# Substitutions in an antibody against a bacterial response regulatory domain-containing protein

Target, a bacterial response regulatory domain-containing protein (possibly just one domain of it): MEKALSTGIERILFVDDEMLLVTLGKQMLEPLGYEVTTRTSSIEALELFKAHPNRFDLVMTDMTMPNLPGDELALKIAEIRPGIPVILCTGFSHKITEEKAKEMGINAFLLKPILKGVMAETVRRVLDEKD

Starting antibody Fv, numbered sequentially along each chain: VH: QVQLQQSGPGLVKPSGTLSLTCAVSGASSRSNVYWSWVRQSPGRGLEWIGGIRSDGDTYYSPSLKSRVTMSVDQPKNQFSLHLTSVTAADTAVYYCARRYAKNVYWGQGTLVTVSS VL: DIQLTQSPSSLSVSVGDRVTITCRASQAIYILLAWYQQKPGKAPKLLLYAASRLQSGVPSRFSGSGSGTDFTLTISSLQPEDFATYYCQHQKPKGFFGGGTKVEIK

Predicted starting complex, target first:
């Protein structure tokens, strides 16, 4: 029997410049109950967030994107809404210390390729820990 | 531990406004809470009326959307329902509910009768 | 919007019977379905969430299955305290209920 995955009702902004990856992220998260909004442009994601700074409960962003990388996007989002949880998706298993991540407003990392179970667990943990 | 206590008038005149309040005690502070109202007419099933997230984002049943509003008073840990232009069809037991992730807690229920 | 159709609307059963109640969603809802038990004059009591996960304190004779559109609540051996009305609910902010299934003594 498939292991039961953590579920929720939170609203997630999922940002990755690759259309396939935002589609996969949405397909992994929506079955768990989350409301998922996707953007393939970090600049458009930031503009959406500026327009609606309270619409989202979690931001998940790819690290490497044109124009505005995910770590810089996270910083700008944290300036608008301090304390919003941010998960950074990266192909690298190292490079940012826990101390540096906290300075940048990053609550967790997901190593690509993102496994459904790891994503579900990380999302629930980050959301539960913010309070 | 977590308890939801409902209050409000049990009798409302036709064309008036039904107003109920739900207060929460014993709950841990959480930012992603969803409150909802559910009603049950005599001898009938449960009907979801609507709900509101902690940030004020609302969801209303299409059949009641034109007559319903909900609000959250975070300092008072209170969540309210207002249903306007009531008729006898709105006579029901009204329940509030509070959800965080998979956990849900229910109020005791309030019978509201719409009668002249 | 999701509609949930429960069947049957009522059952006449005896203590010890195996009871099966179904809930069908108008479109796929994955595993996002809860089951509630309600006795007269009482608030609904959560039995199962995420289609098959048993709520703490609920007896193991209750079980649930399904994903997508078709879901089942099973009571393996009905006890006297299980005579009640059962409802399914979509586990989303728009938490529509099924029409209910009244389980009555034969």
């Amino acid at each position: 029997m498939e292991k039961a995955l953590s579920t929720g009702i939170e609203r997630i902004l999922f940002v990755d410049d690759e259309m396939l990856l935002v589609t996969l992220g949405k397909q992994m998260l929506e079955p768990l109950g989350y409301e998922v909004t996707t953007r393939t442009s970090s600049i458009e994601a930031l503009e959406l967030f500026k327009a609606h700074p309270n619409r989202f409960d979690l931001v998940m962003t790819d690290m490497t994107m044109p124009n505005l990388p995910g770590d810089e996007l996270a910083l700008k989002i944290a300036e608008i809404r301090p304390g919003i949880p941010v998960i950074l998706c990266t192909g690298f298993s190292h490079k940012i210390t826990e101390e540096k991540a906290k300075e940048m407003g990053i609550n967790a990392f997901l190593l690509k390729p993102i496994l459904k179970g790891v994503m579900a667990e990380t999302v629930r943990r980050v959301l539960d820990e913010k309070d | 531990q977590v308890q939801l206590q409902q209050s409000g008038p049990g009798l409302v005149k036709p064309s008036g406004t039904l107003s109920l309040t739900c207060a929460v005690s014993g709950a841990s502070s959480r930012s992603n809470v969803y409150w909802s109202w559910v009603r049950q007419s005599p001898g009938r099933g449960l009907e979801w009326i609507g709900g509101i997230r902690s940030d004020g984002d609302t969801y209303y049943s299409p059949s009641l959307k034109s007559r319903v509003t909900m609000s959250v008073d975070q300092p008072k840990n209170q969540f309210s329902l207002h249903l306007t232009s009531v008729t006898a069809a709105d006579t029901a037991v009204y329940y509030c509910a509070r959800r965080y992730a998979k956990n849900v807690y229910w109020g005791q229920g309030t019978l509201v009768t719409v009668s002249s | 919007d999701i509609q949930l159709t429960q069947s049957p609307s009522s059952l006449s059963v005896s203590v010890g019977d195996r009871v099966t109640i179904t809930c069908r969603a108008s479109q796929a809802i994955y595993i996002l379905l809860a089951w509630y038990q309600q006795k007269p004059g009482k608030a609904p009591k959560l039995l199962l969430y995420a289609a098959s996960r048993l709520q703490s304190g609920v007896p193991s004779r209750f079980s649930g299955s399904g994903s997508g559109t078709d879901f089942t609540l099973t009571i393996s051996s009905l006890q006297p305290e299980d005579f009640a009305t059962y409802y399914c609910q979509h586990q989303k902010p728009k938490g529509f209920f099924g029409g209910g299934t009244k389980v009555e003594i034969k």

All structures here were modeled, so every effect on binding is a prediction rather than a measurement.

## VL Y30→W and VL L32→F

In CDR-L1, VL Y30 rested against target E30 and P31 at the end of a helix, and VL L32 against target L32 and G33. After these substitutions, the binder was predicted to hold the target far more loosely than the starting design did. No reliable pose emerged. Both side chains grew, so crowding was plausible but unconfirmed. The starting design was kept.

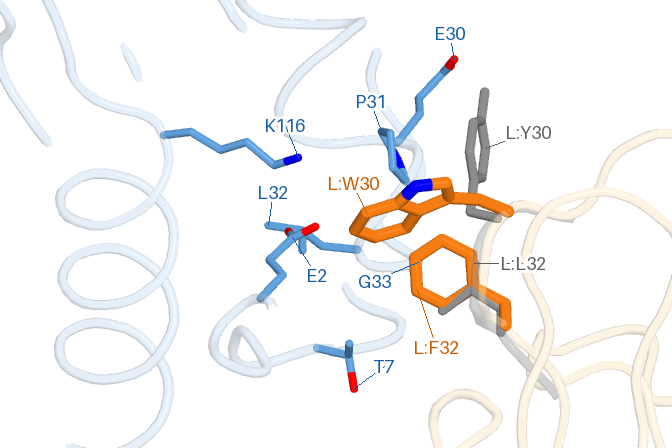
VL Y30→W and L32→F laid onto the earlier pose near target E30, P31, L32 and G33, with old side chains gray, new ones orange and target residues blue. Each close-up shows one of several predicted models, with close polar atoms joined by dashes; the discussion ignores those that don't recur across predictions.

## VH D55→G and VH Y59→A

In CDR-H2, VH D55 formed a salt bridge with target R11, and VH Y59 hydrogen-bonded to target E35, both strand residues. If I had to sum up this mutant's prediction in a word, it would be neutral. VH G55 only grazed target N54, and VH A59 had no lasting contact. The lost bonds seemed dispensable, perhaps because VH D57 and R53 still paired with the same target charges. The starting design stayed.

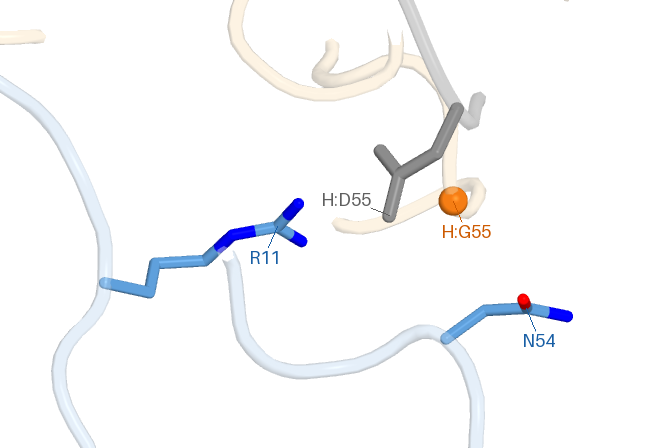
VH D55→G beside target R11 and N54.

## VL L32→R and VL R53→F

VL L32 lay against target L32 and G33, while VL R53, in CDR-L2, touched target A4 in a loop. Under these substitutions, predicted affinity went down steeply, and the mutant was dropped. Its pose was too uncertain to interpret. A charge may have suited the nonpolar patch at VL 32 poorly, though the phenylalanine could also have been responsible.

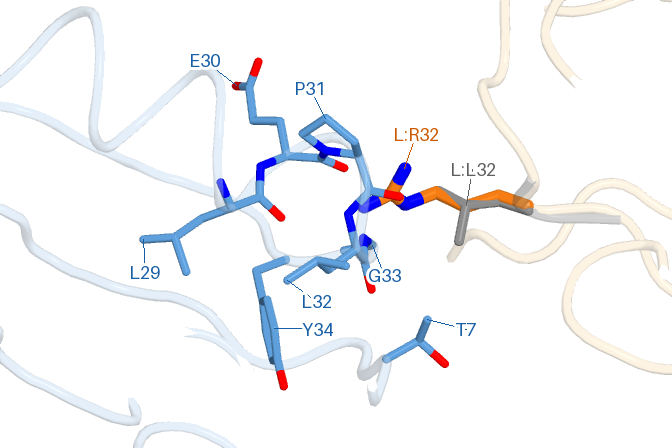
VL L32→R laid onto the earlier pose near target P31, L32 and G33.

## VH R30→A and VH R99→E

VH R30, in CDR-H1, hydrogen-bonded to the backbone of target D128 and leaned on target D131. VH R99, in CDR-H3, lay against target I9. The modeled mutant gripped more loosely than the best design so far and was set aside. Neither replacement kept a steady contact, and VH Y34 also lost target I9. Trading two positive charges for a negative one probably suited this largely acidic surface badly.

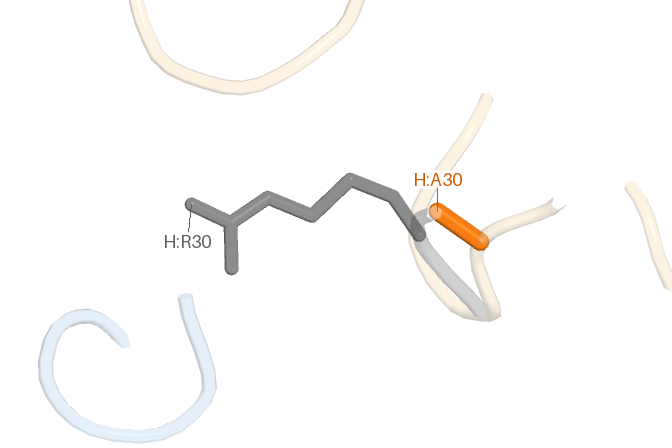
VH R30→A, with the old binder laid onto the new pose and no target residue near enough to draw.

## VH N32→G and VL K92→R

VH N32, in CDR-H1, hydrogen-bonded to target E10 and touched target D57. VL K92, in CDR-L3, bonded to the backbone of target G33. In a word, the prediction was better, and this mutant became the best design so far.

VH G32 hardly touched the target, while VL R92 bonded to the backbone of target E30. VL Y30 gained a hydrogen bond to target E30, and VH R30 one to the backbone of target L127. Glycine may have let its loop settle while arginine reached a new partner, but their contributions could not be separated.

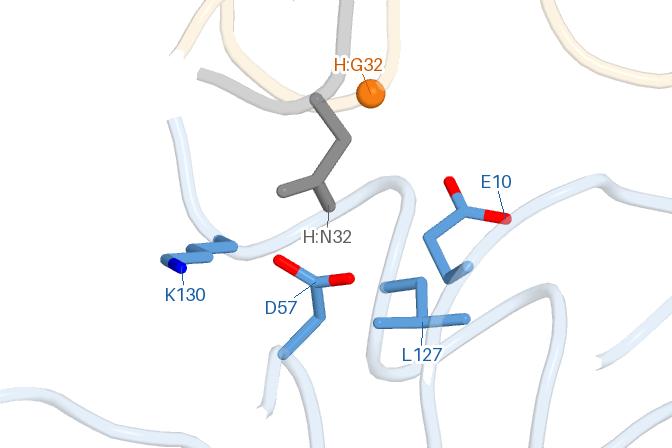
VH N32→G near target E10, D57, L127 and K130.

## VH R53→Q and VL I31→V

VH R53, in CDR-H2, bonded to the backbone of target I9, formed a salt bridge with target E35 and lay against target R11 despite their like charges. VL I31, in CDR-L1, only brushed target P31. Computed affinity fell sharply, and the mutant was discarded. No dependable pose was found. Losing the well-connected arginine seemed a likelier cause than trimming a marginal isoleucine.

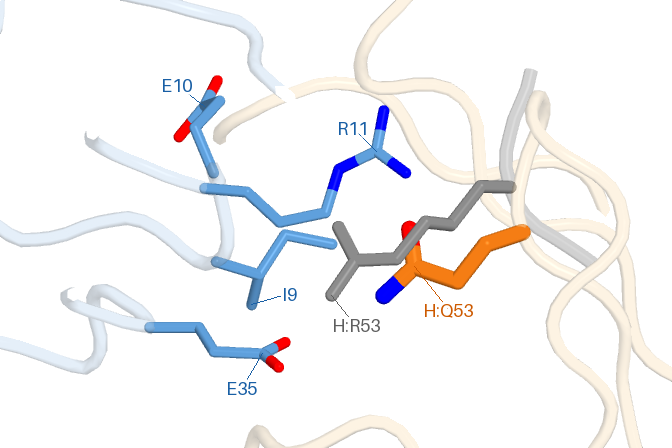
VH R53→Q among target I9, E10, R11 and E35.

## VH R30→T and VH K102→R

VH R30 bonded to the backbones of target L127 and D128, while VH K102, in CDR-H3, scarcely reached target T7. The binder was predicted to hold on more loosely than the best design so far, which stayed.

The pose shifted. VH T30 had no steady partner, and VH Y100 lost its hydrogen bonds. VH R102 formed a salt bridge with target D128 but sat near the like charge of target R124. Like alanine, threonine was probably too short to replace VH R30.

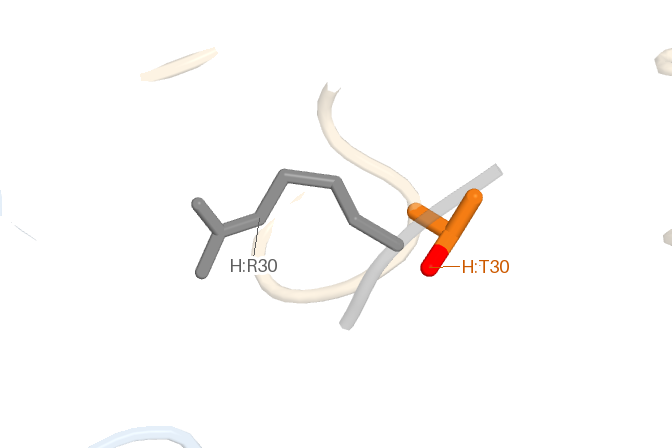
VH R30→T, with the old binder laid onto the new pose and no target residue within drawing range.

## VH D55→E and VH Y100→K

VH D55 paired with target R11 near target D57, and VH Y100, in CDR-H3, hydrogen-bonded to target R124 and D128 on a helix. My word for the predicted result would be worse, and by a wide margin. The mutant was not kept.

VH E55 preserved the salt bridge, but VH K100 found no stable contact, and VH R30 lost its backbone bonds. Losing the aromatic ring was the likelier cause, although the longer acid might have contributed.

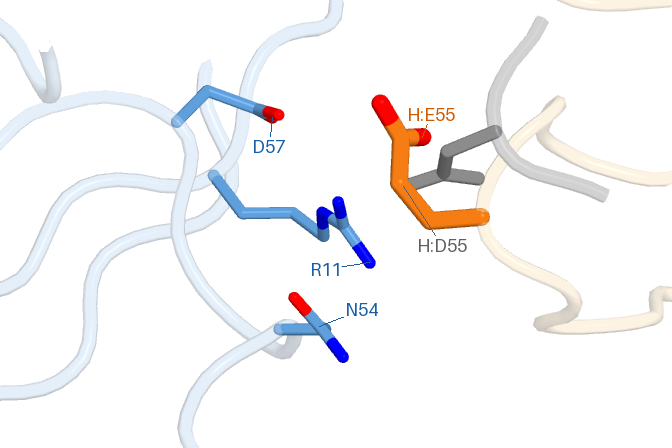
VH D55→E near target R11, N54 and D57.

## VL Y30→N and VL R92→G

VL Y30 covered target E30 and P31 and hydrogen-bonded to the former, whose backbone also bonded to VL R92. Under this pair, predicted affinity went down a long way, so neither was retained. VL N30 touched only target P31, and VL G92 made no lasting contact. Both had let go of target E30, which presumably loosened the hold on this helix.

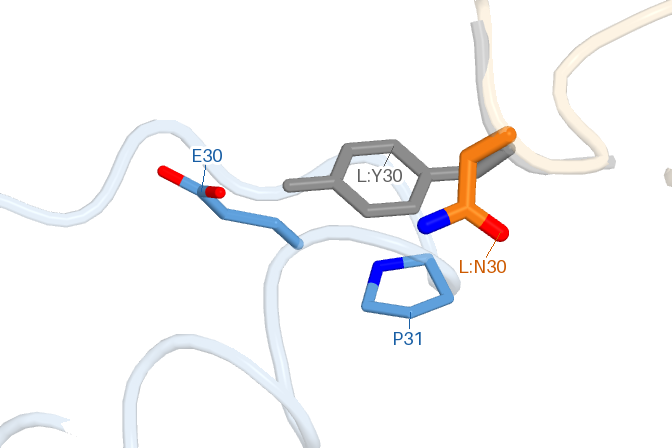
VL Y30→N beside target E30 and P31.

## VH Y34→L and VH A101→S

VH Y34, in CDR-H1, rested on target I9, and VH A101, in CDR-H3, on target R124. After these substitutions, the modeled binder held on more tightly, and the mutant became the best design so far.

VH L34 kept the contact with target I9, while VH S101 only skimmed target R124 and D128. The VH G32 backbone gained a hydrogen bond to target D57, and VH Y59 bonded to target E35, though VH R30 and Y100 each lost a bond. A smaller hydrophobic side chain may have seated the loop better, but the contacts gave no clear explanation.

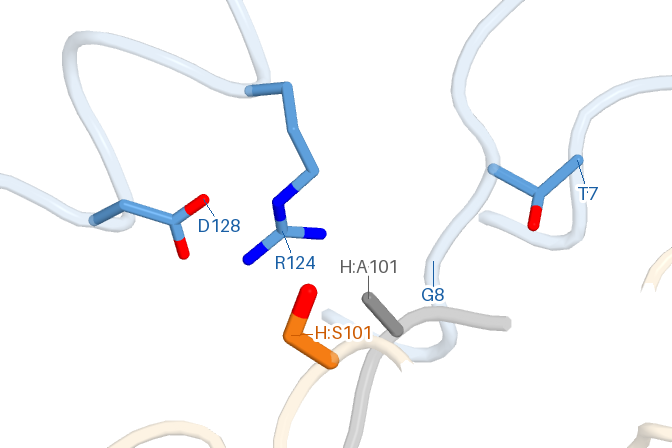
VH A101→S near target T7, G8, R124 and D128.

## VH L34→V and VH R53→K

Both old residues met target I9, VH L34 through packing and VH R53 through a backbone hydrogen bond. The arginine also touched target R11 and E35. The prediction, in short, was much worse, and the mutant was left behind.

VH V34 barely reached target I9, VH K53 kept only the salt bridge to target E35, and VH D57 lost target R11. Valine was probably too short, and lysine lacked arginine's broad, flat hydrogen-bonding group.

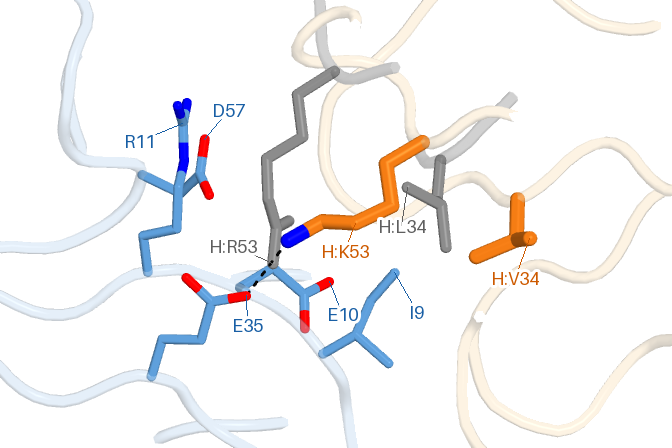
VH L34→V and R53→K near target I9, E10, R11, E35 and D57.

## VH R53→D and VL R53→N

VH R53 spanned target I9, R11 and E35, whereas VL R53 touched only target A4. Modeled affinity dropped steeply, and the best design so far stood. VL N53 kept its contact and added a bond to the backbone of target L5. VH D53 had no steady partner, and VH L34 lost target I9. The short acid, likely repelled by target E35, was the main suspect.

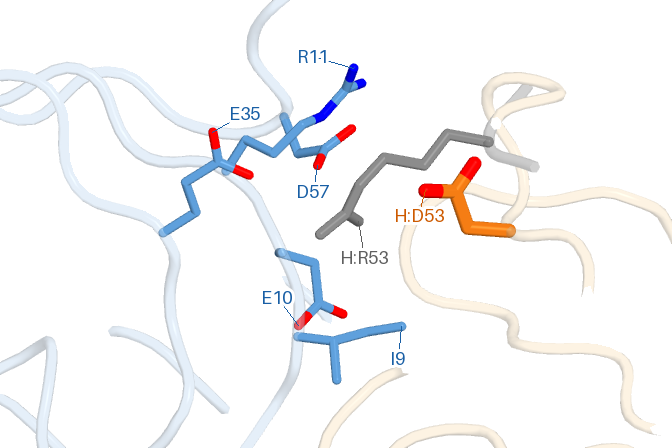
VH R53→D near target I9, E10, R11, E35 and D57.

## VH S31→K and VL P93→D

VH S31, in CDR-H1, lightly touched target D57 and R81, and VL P93, in CDR-L3, grazed target E35. This mutant was expected to hold on far more loosely than the best design so far and was rejected. VH K31 sat near target R81 and VL D93 near target E35, each facing its own charge. Repulsion probably contributed, and VH R53 also lost its salt bridge with target E35.

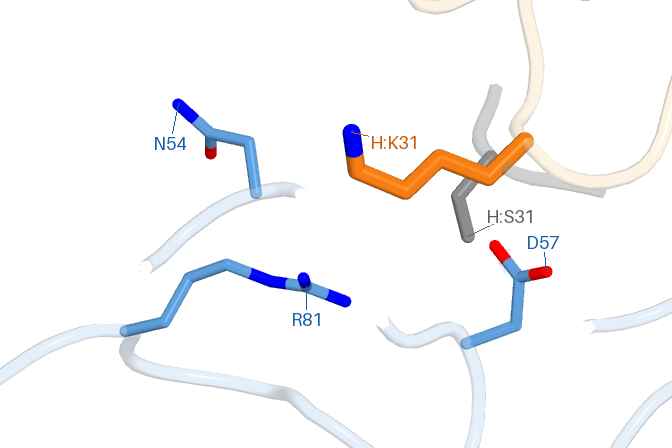
VH S31→K near target N54, D57 and R81.

## VH W35→Y and VH Y100→F

VH W35, in CDR-H1, had no steady target contact. VH Y100 hydrogen-bonded to target D128 and the backbone of target L127. Summed up in a word, the prediction was better, making this mutant the best design so far.

VH F100 lay against target D128, which now bonded to VH S101. VH R30 gained a bond to the backbone of target E129, and VH R53 a salt bridge with target D57. The ring apparently sufficed without its hydroxyl. VH Y35 made no steady contact either, but could have helped indirectly.

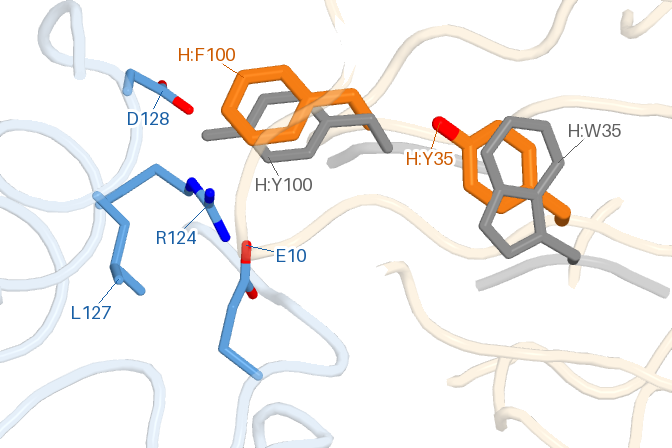
VH W35→Y and Y100→F, with target E10, R124, L127 and D128.

## VH S101→N and VL P93→R

VH S101 hydrogen-bonded to target R124 and D128, and VL P93 now rested on target I9. Under these substitutions, predicted affinity went down, and neither was carried forward.

VH N101 bonded only to target D128, while VL R93 formed a salt bridge with target E35. New salt bridges also formed to target R55, but VH R30 lost its backbone bonds and VH R53 lost target D57. Extra bulk or the loss of proline's rigidity may have disturbed the fit.

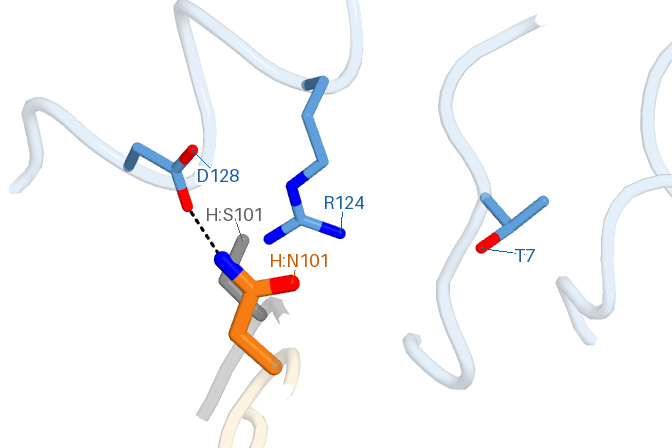
VH S101→N near target T7, R124 and D128.

## VH R99→L and VL R92→G

VH R99 lay against target I9, while VL R92 touched target G33 and bonded to the backbone of target E30. The modeled binder held on about as tightly as the best design so far, which was retained.

Both replacements merely brushed target I9, so neither arginine seemed essential here. That pointed to VL Y30→N as the likelier cause of the earlier loss alongside VL R92→G, although the surrounding sequence had since changed.

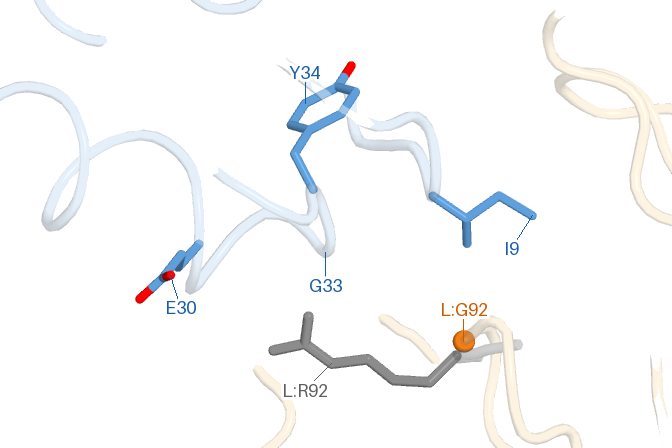
VL R92→G near target I9, E30, G33 and Y34.

## VH S101→K and VL A50→Y

VH S101 linked target R124 and D128, and VL A50, in CDR-L2, hardly touched target T7. The one-word prediction was worse, and greatly so. The mutant was not adopted.

VL Y50 hydrogen-bonded to target T7. VH K101 formed a salt bridge with target D128 but pressed against the positive target R124, and VH R30, R53 and R99 each lost a contact. Repulsion or crowding by either larger residue could have outweighed the new bonds.

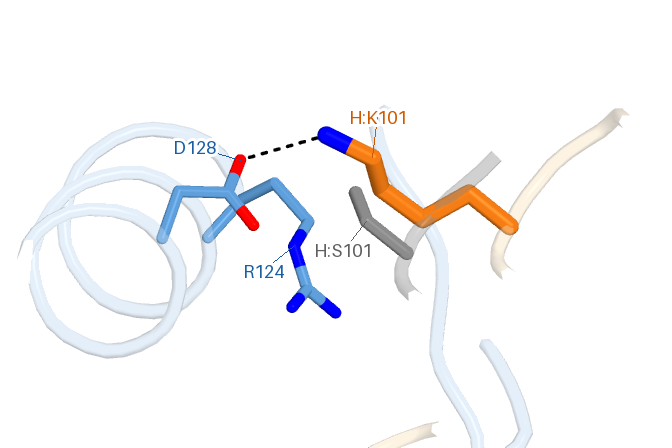
VH S101→K beside target R124 and D128.

## The final design

The best design overall carried VH N32→G, Y34→L, W35→Y, Y100→F and A101→S, plus VL K92→R. It was predicted to bind far better than the starting antibody, with a confidently modeled interface.

Final sequence: VH: QVQLQQSGPGLVKPSGTLSLTCAVSGASSRSGVLYSWVRQSPGRGLEWIGGIRSDGDTYYSPSLKSRVTMSVDQPKNQFSLHLTSVTAADTAVYYCARRFSKNVYWGQGTLVTVSS VL: DIQLTQSPSSLSVSVGDRVTITCRASQAIYILLAWYQQKPGKAPKLLLYAASRLQSGVPSRFSGSGSGTDFTLTISSLQPEDFATYYCQHQRPKGFFGGGTKVEIK

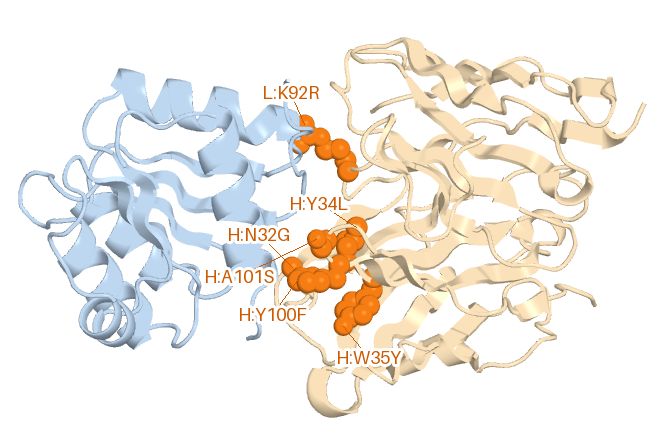
The final complex, with the target pale blue, the binder pale orange and side chains that differ from the start as orange spheres.

## What the predictions favor against this target

Because substitutions came in pairs, these preferences were inferred. The clearest was for arginine at VH 53, reaching target I9, E35 and D57. Every mutant that replaced it, even with lysine, fared far worse. Beside it, the predictions favored leucine at VH 34 against target I9, and glycine at VH 32.

Around the helix bearing target R124 and D128, they favored arginine at VH 30 for backbone bonds, an aromatic ring at VH 100 and a small, neutral serine at VH 101. At target E30 through G33, they favored keeping VL Y30 and L32, with proline nearby at VL 93. VH D55, Y59 and R99 and VL R92 made contacts but tolerated some replacements.

The predictions argued against enlarging the CDR-L1 contact residues, shortening VH R30 or R53, and placing like charges beside target E35, R81 or R124. A new salt bridge was no assurance of tighter predicted binding when established contacts were lost with it.